Side-chain preferences of a minibinder against a stress-response A/B barrel domain

The binder covers a surface of the stress-response A/B barrel domain-containing protein where a helical stretch lies beside a β-sheet. The sheet presents mostly hydrophobic side chains, while the helical side carries several charged ones.

Target sequence: MLAHHVLFWLKADTTEEQQSAFRKGLESLQNIETVKHFHVGTPAPIERAVVDTTYTFSLVLFFEGMEGHDVYQVHDLHKAFLDEFRGLFEKVIIYDAN

Starting binder, 89 residues: HFNLNEKFNGYLTEEEIEEFTELMEEVMEKGELTEETIKKLNEFFKRIGIKKRLAKFIIEVIKELLPEMKEEGMSAEEVVFILRAYIFL

This is the structural model for those sequences.
Amino acid sequence: MLAHHVLFWLKADTTEEQQSAFRKGLESLQNIETVKHFHVGTPAPIERAVVDTTYTFSLVLFFEGMEGHDVYQVHDLHKAFLDEFRGLFEKVIIYDAN
Amino acid sequence: HFNLNEKFNGYLTEEEIEEFTELMEEVMEKGELTEETIKKLNEFFKRIGIKKRLAKFIIEVIKELLPEMKEEGMSAEEVVFILRAYIFL
């Protein structure tokens, strides 16, 4: 199973309303038919040197394989999410794992 | 070096980012996506392992972004950052 993990840092001037909408946007990605499991979250309140809590949101999507990921990448829901929210991104980190 | 992809960790090398940026500079200078430039973009996407369906999708995204790129005075680097989101997120 492919895990697609994205960490988002949003711009410093992002409002609470924009963050709430962003989270709902991330959650809507689960509706893409090839997504098997998903998680959306914010940094856990863990104060350890090895725990990075600097990101704003974490997204994890699970696909049965690369074909499911390829469908996701060109899906209308994925594009709509990016069209609406790409202006909020300050920094993005991606980790994909098999 | 680790500061090279500080805003977007990448599946692209420094050289690939530079080539993509140069292609987008050409698009922005021309103010349109010409057949010649589409060919160059598709050759670039193929070399970095982007499949045909995704490459076609990204070409359409570029066409849609062109008016916004021009109106907002975006740099080619900012445009490449945005396009990397559509490619890799």

All structures and binding effects described here are model predictions, and experiments might show otherwise. Each mutant is built on, and compared with, the best design so far, called the template. Substitutions always refer to the binder.

R53V+L89R has a large negative predicted effect. Position 53, in helix 3, packs on target V74 with either side chain. The C-terminal L89, however, lies against target V6, L82, F89, V92 and I94. Arginine keeps the first two, reaches target F8 and hydrogen-bonds to Y72, but gives up the other three and the backbone bond to H4. Placing a charge in this hydrophobic pocket is the likely cost.

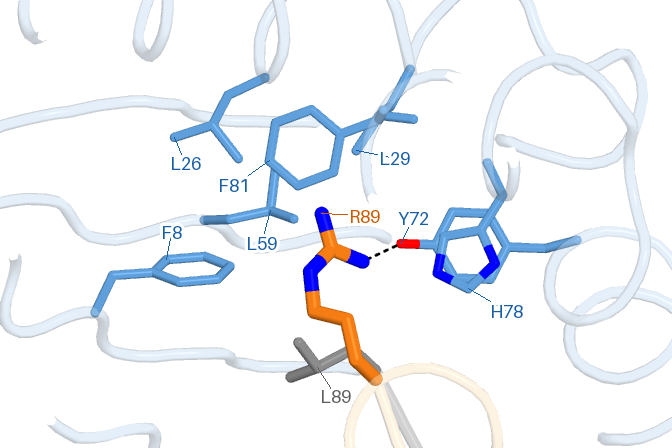
L89R near target F8, Y72 and H78, with the old side chain in gray, the new one in orange and target residues in blue. Each close-up shows one of several predicted models, with close polar atoms joined by dashes; the text follows the consensus of the predictions, so the two can differ.

For E68L+Y86D, predicted binding is greatly reduced. Both positions face target R86: E68 forms a salt bridge from helix 3, while Y86, in helix 4, packs on target L82 and R86 and hydrogen-bonds to D83 and R86. Leucine makes no lasting contact. Aspartate forms its own salt bridge with the arginine, which apparently cannot make up for the lost bridge, the lost ring packing and the bond to D83.

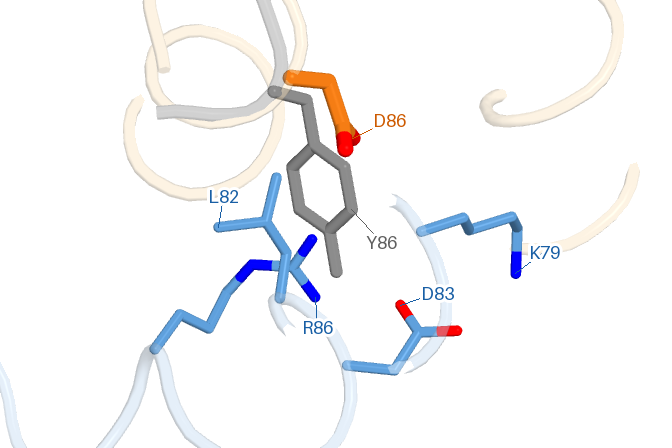
Y86D with target K79, L82, D83 and R86.

I87K+L89R is predicted to be strongly deleterious. In the template, the backbone of I87 bonds to target Q73 and L89 occupies the pocket. The mutant cannot be placed reliably on the target, so its contacts are unknown, although the result is consistent with a pocket unsuited to arginine.

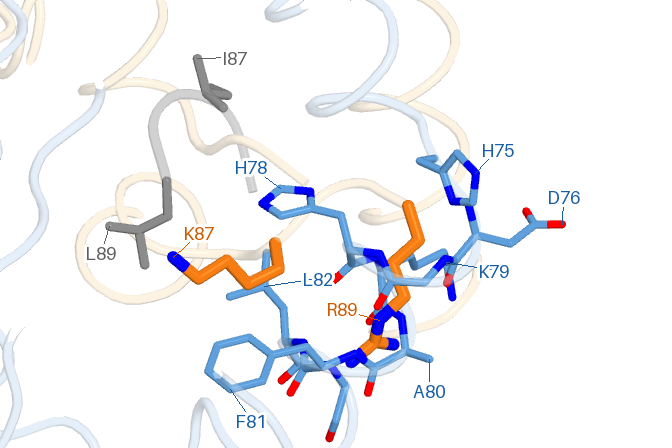
L89R and I87K, laid onto the earlier design's pose, near target H78, K79 and L82.

With N9W+F88S, the predicted effect is negative. N9 belongs to an N-terminal loop running along the target's edge strand, where it pairs with the backbone of V92, packs on I93 and I94 and bonds to the I94 backbone. Tryptophan holds none of these contacts, and binder K7 also loses its links to target E90 and V92. Position 88 only grazes the target before and after, so disruption of the loop is the more plausible cause.

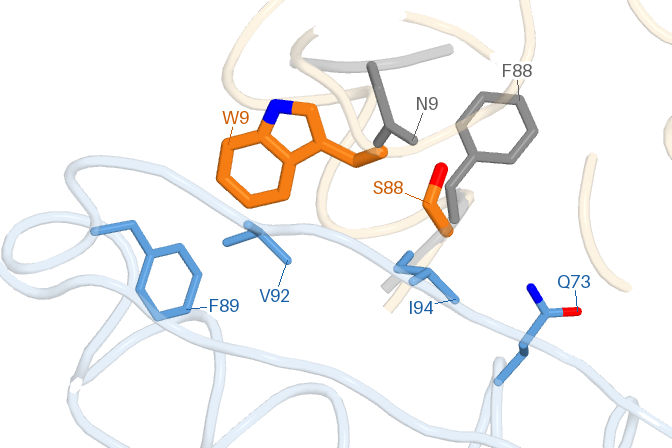
N9W and F88S, with the old binder laid onto the new pose, near target Q73, F89, V92 and I94.

Y11R+F88M leaves predicted binding essentially unchanged. Arginine gives up the packing of Y11 on target I94 and its hydrogen bond to D96, while methionine, at the end of helix 4, gains packing on I94. The changes may offset each other, or each may matter little.

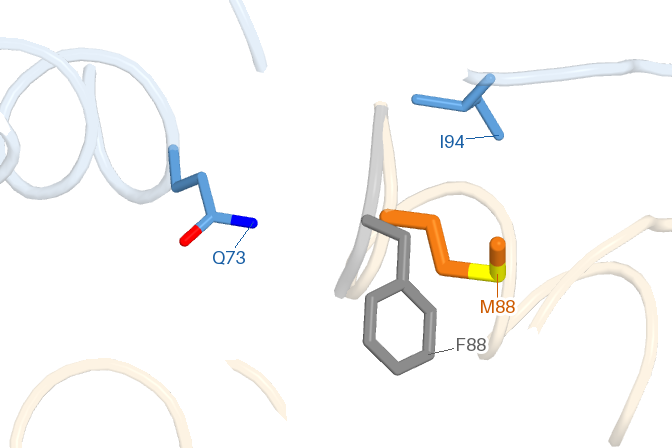
F88M beside target Q73 and I94.

K7R+F57V is predicted to be beneficial, and becomes the template. Arginine keeps the backbone pairing with target V92 and trades the salt bridge with E90 for hydrogen bonds to the backbone of target F89 and E90. In helix 3, valine withdraws from target V74 and only brushes K79, both of which F57 packed against. Binder A85, Y86 and L89 each gain packing, so the smaller residue may let the binder's C-terminal end settle better, though neither substitution is tested alone.

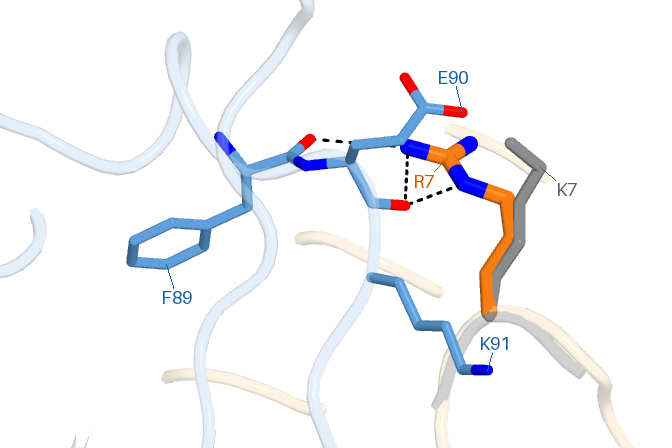
K7R with target F89, E90 and K91.

L54N+E64D reduces predicted binding. Both helix 3 positions keep their partners: residue 54 packs on target V74, and residue 64 forms a salt bridge with K79. The contacts do not explain the loss, though asparagine and aspartate both favor helices less than the residues they replace.

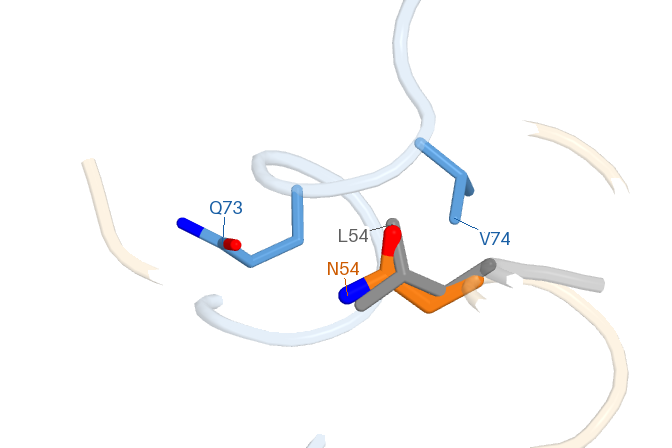
L54N next to target Q73 and V74.

The predicted effect of E60R+Y86W is strongly negative. E60, in helix 3, scarcely reaches target K79, whereas arginine packs against it and brings two positive charges together. Tryptophan still packs on target L82 and R86, and now on D83, but loses the tyrosine's hydrogen bonds and its packing on K79. Repulsion and the missing hydroxyl could both contribute.

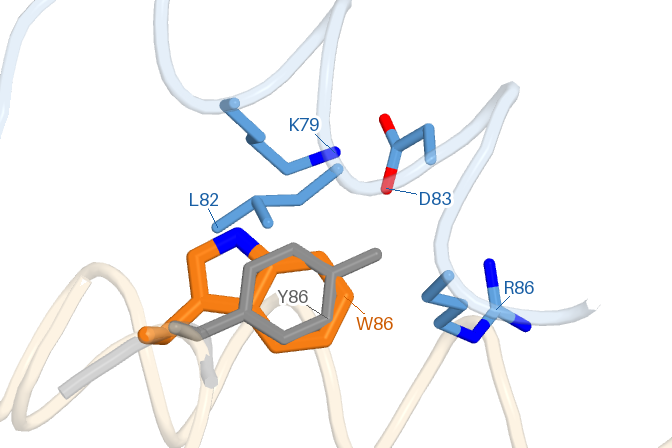
Y86W among target K79, L82, D83 and R86.

V61L+L89N is predicted to be deleterious. Position 61 goes from a marginal contact with target K79 to no stable one. Asparagine at 89 preserves the backbone bonds to target H4 and Y72 but loses all the leucine's packing, which suggests that the pocket needs a nonpolar side chain as well as those bonds.

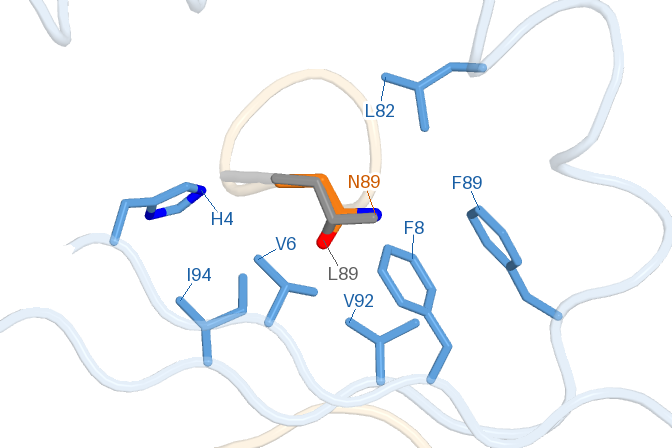
L89N near target H4, V6, F8, L82, F89, V92 and I94.

For R7K+R53K, the predicted effect is neutral. Lysine at 7 restores the salt bridge with target E90 and keeps the V92 pairing, while lysine at 53 largely leaves V74. Reversing K7R at no evident cost hints that the earlier gain owes more to F57V, although R53K clouds the comparison.

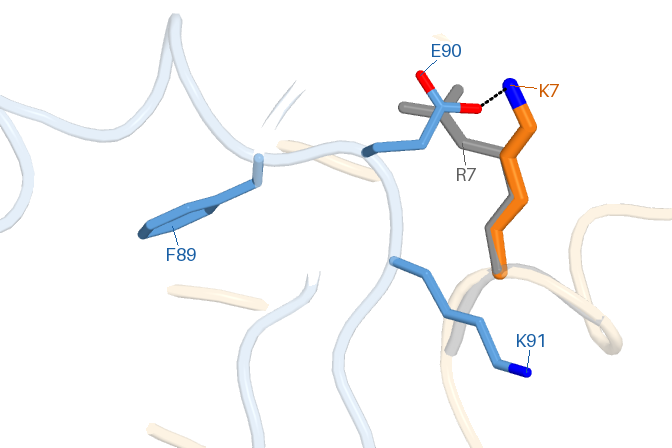
R7K beside target F89, E90 and K91.

Predicted binding is reduced by E68N+Y86F. Asparagine cannot form the salt bridge with target R86. Phenylalanine keeps a ring against target K79 and L82, but no longer contacts R86 and has no hydroxyl to offer D83. Packing alone seems insufficient at this charged patch, though the two losses cannot be separated.

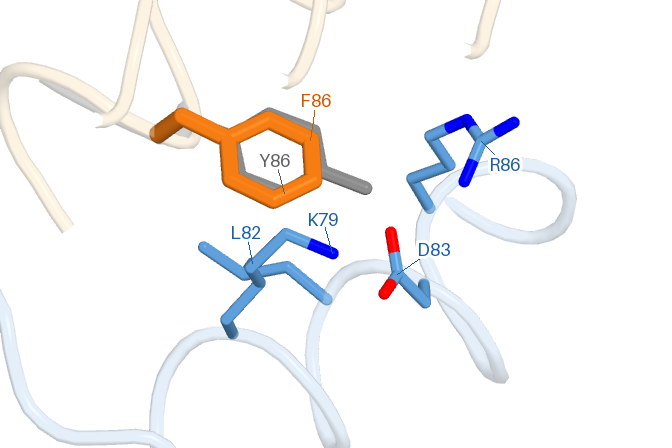
Y86F with target K79, L82, D83 and R86.

E36K+L89V has a positive predicted effect and is carried forward. Position 36, in helix 2, makes no sustained target contact in either form. Valine keeps the backbone bonds to target H4 and Y72 and the packing on V6, F8 and L82, while releasing F89, V92 and I94. A smaller hydrophobe may fit the pocket more comfortably, but the contacts do not establish why the pair helps.

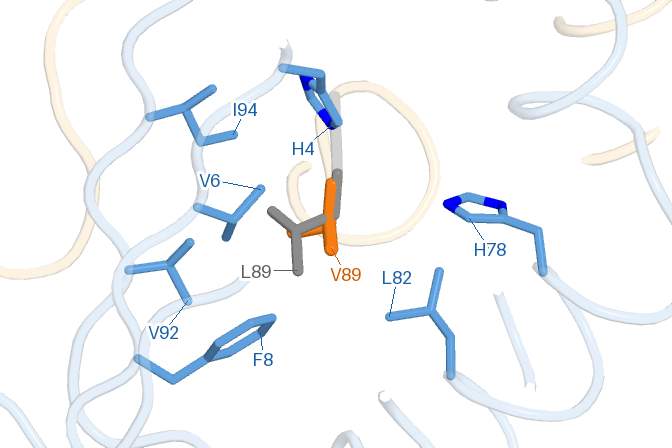
L89V near target H4, V6, F8, L82, V92 and I94.

With F8M+F88N, predicted binding is improved, and this mutant replaces the template. Methionine in the N-terminal loop keeps target V92 but leaves I94, on which N88 now packs more than F88 did. Binder R7 gains packing and a salt bridge with target E90, and L65 reaches target R86. Meanwhile N9 loses its V92 pairing and Y11 its contacts with I94 and D96. Removing two rings near I94 may relieve crowding.

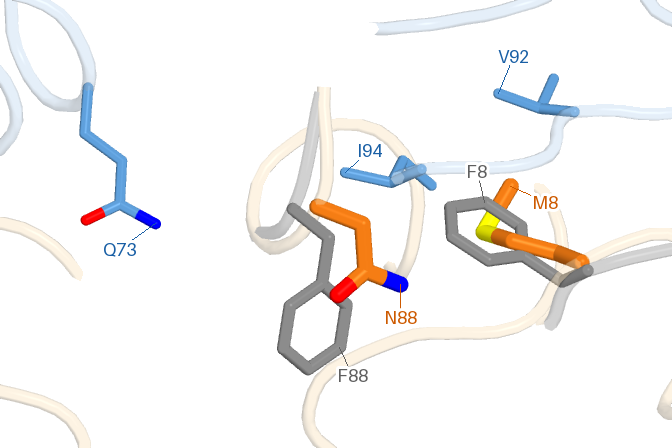
F8M and F88N with target Q73, V92 and I94.

The predicted effect of L66A+N88F is negative. Residue 66 has no steady target contact, and residue 88 packs on I94 either way. Binder M8 gains contact with I94, but R7 loses its packing and salt bridge with E90. The returning ring may disturb the loop, or alanine may weaken the binder's own packing around helix 3.

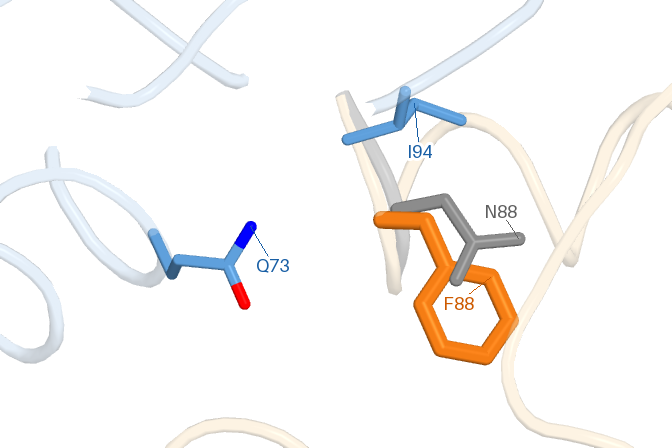
N88F beside target Q73 and I94.

L33V+I82Y is predicted to be neutral. Loop position 33 stays out of contact with the target. In helix 4, tyrosine keeps the isoleucine's packing on target R86 and extends to G87, so there appears to be room here for a larger residue, with little reward.

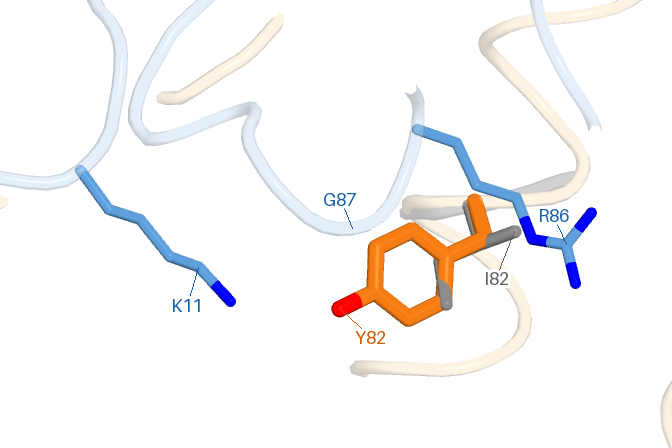
I82Y near target K11, R86 and G87.

After E6N+R7L, predicted binding is about the same. Position 6 loses a faint contact with target K91. Leucine at 7 gives up every interaction with target F89 and E90, but packs on K91 and retains the V92 backbone pairing. That pairing, shared by lysine, arginine and leucine, may matter more than charge.

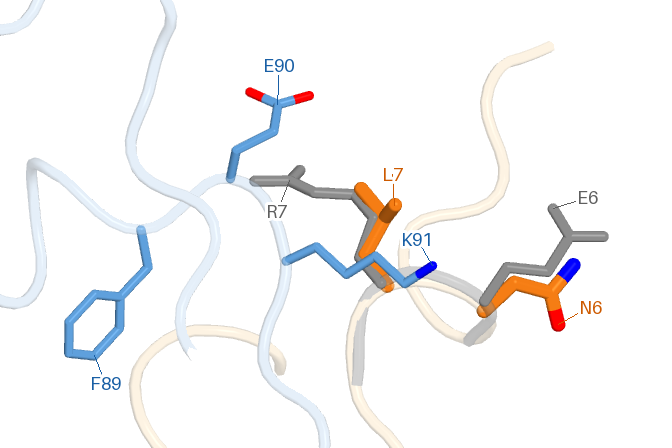
R7L and E6N with target F89, E90 and K91.

The best design overall carries K7R+F8M+E36K+F57V+F88N+L89V. Its predicted binding is greatly improved over the start, and its interface is modelled with confidence.

Its sequence is: HFNLNERMNGYLTEEEIEEFTELMEEVMEKGELTEKTIKKLNEFFKRIGIKKRLAKVIIEVIKELLPEMKEEGMSAEEVVFILRAYINV

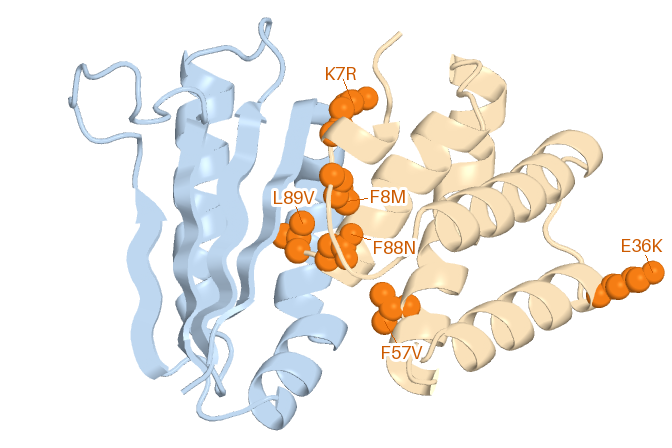
The whole final complex, with the target in pale blue, the binder in pale orange and side chains that differ from the start as orange spheres.

Because all substitutions come in pairs, preferences at single positions remain inferences. The predictions favor a compact hydrophobe at binder position 89, packed on target V6, F8 and L82, with its backbone bonded to H4 and Y72. At the charged helical patch, they favor tyrosine at 86, which combines packing with hydrogen bonds to target D83 and R86, flanked by E68 opposite R86 and E64 opposite K79. Along the edge strand, they favor backbone pairing from position 7, whose side chain can vary, and asparagine at 9. The best design also keeps leucine at 54 and has methionine, valine and asparagine in place of the phenylalanines at 8, 57 and 88. The changes to avoid, by these predictions, are a charged or polar residue at 89, replacement of Y86 or E68, tryptophan at 9 and a positive charge beside target K79.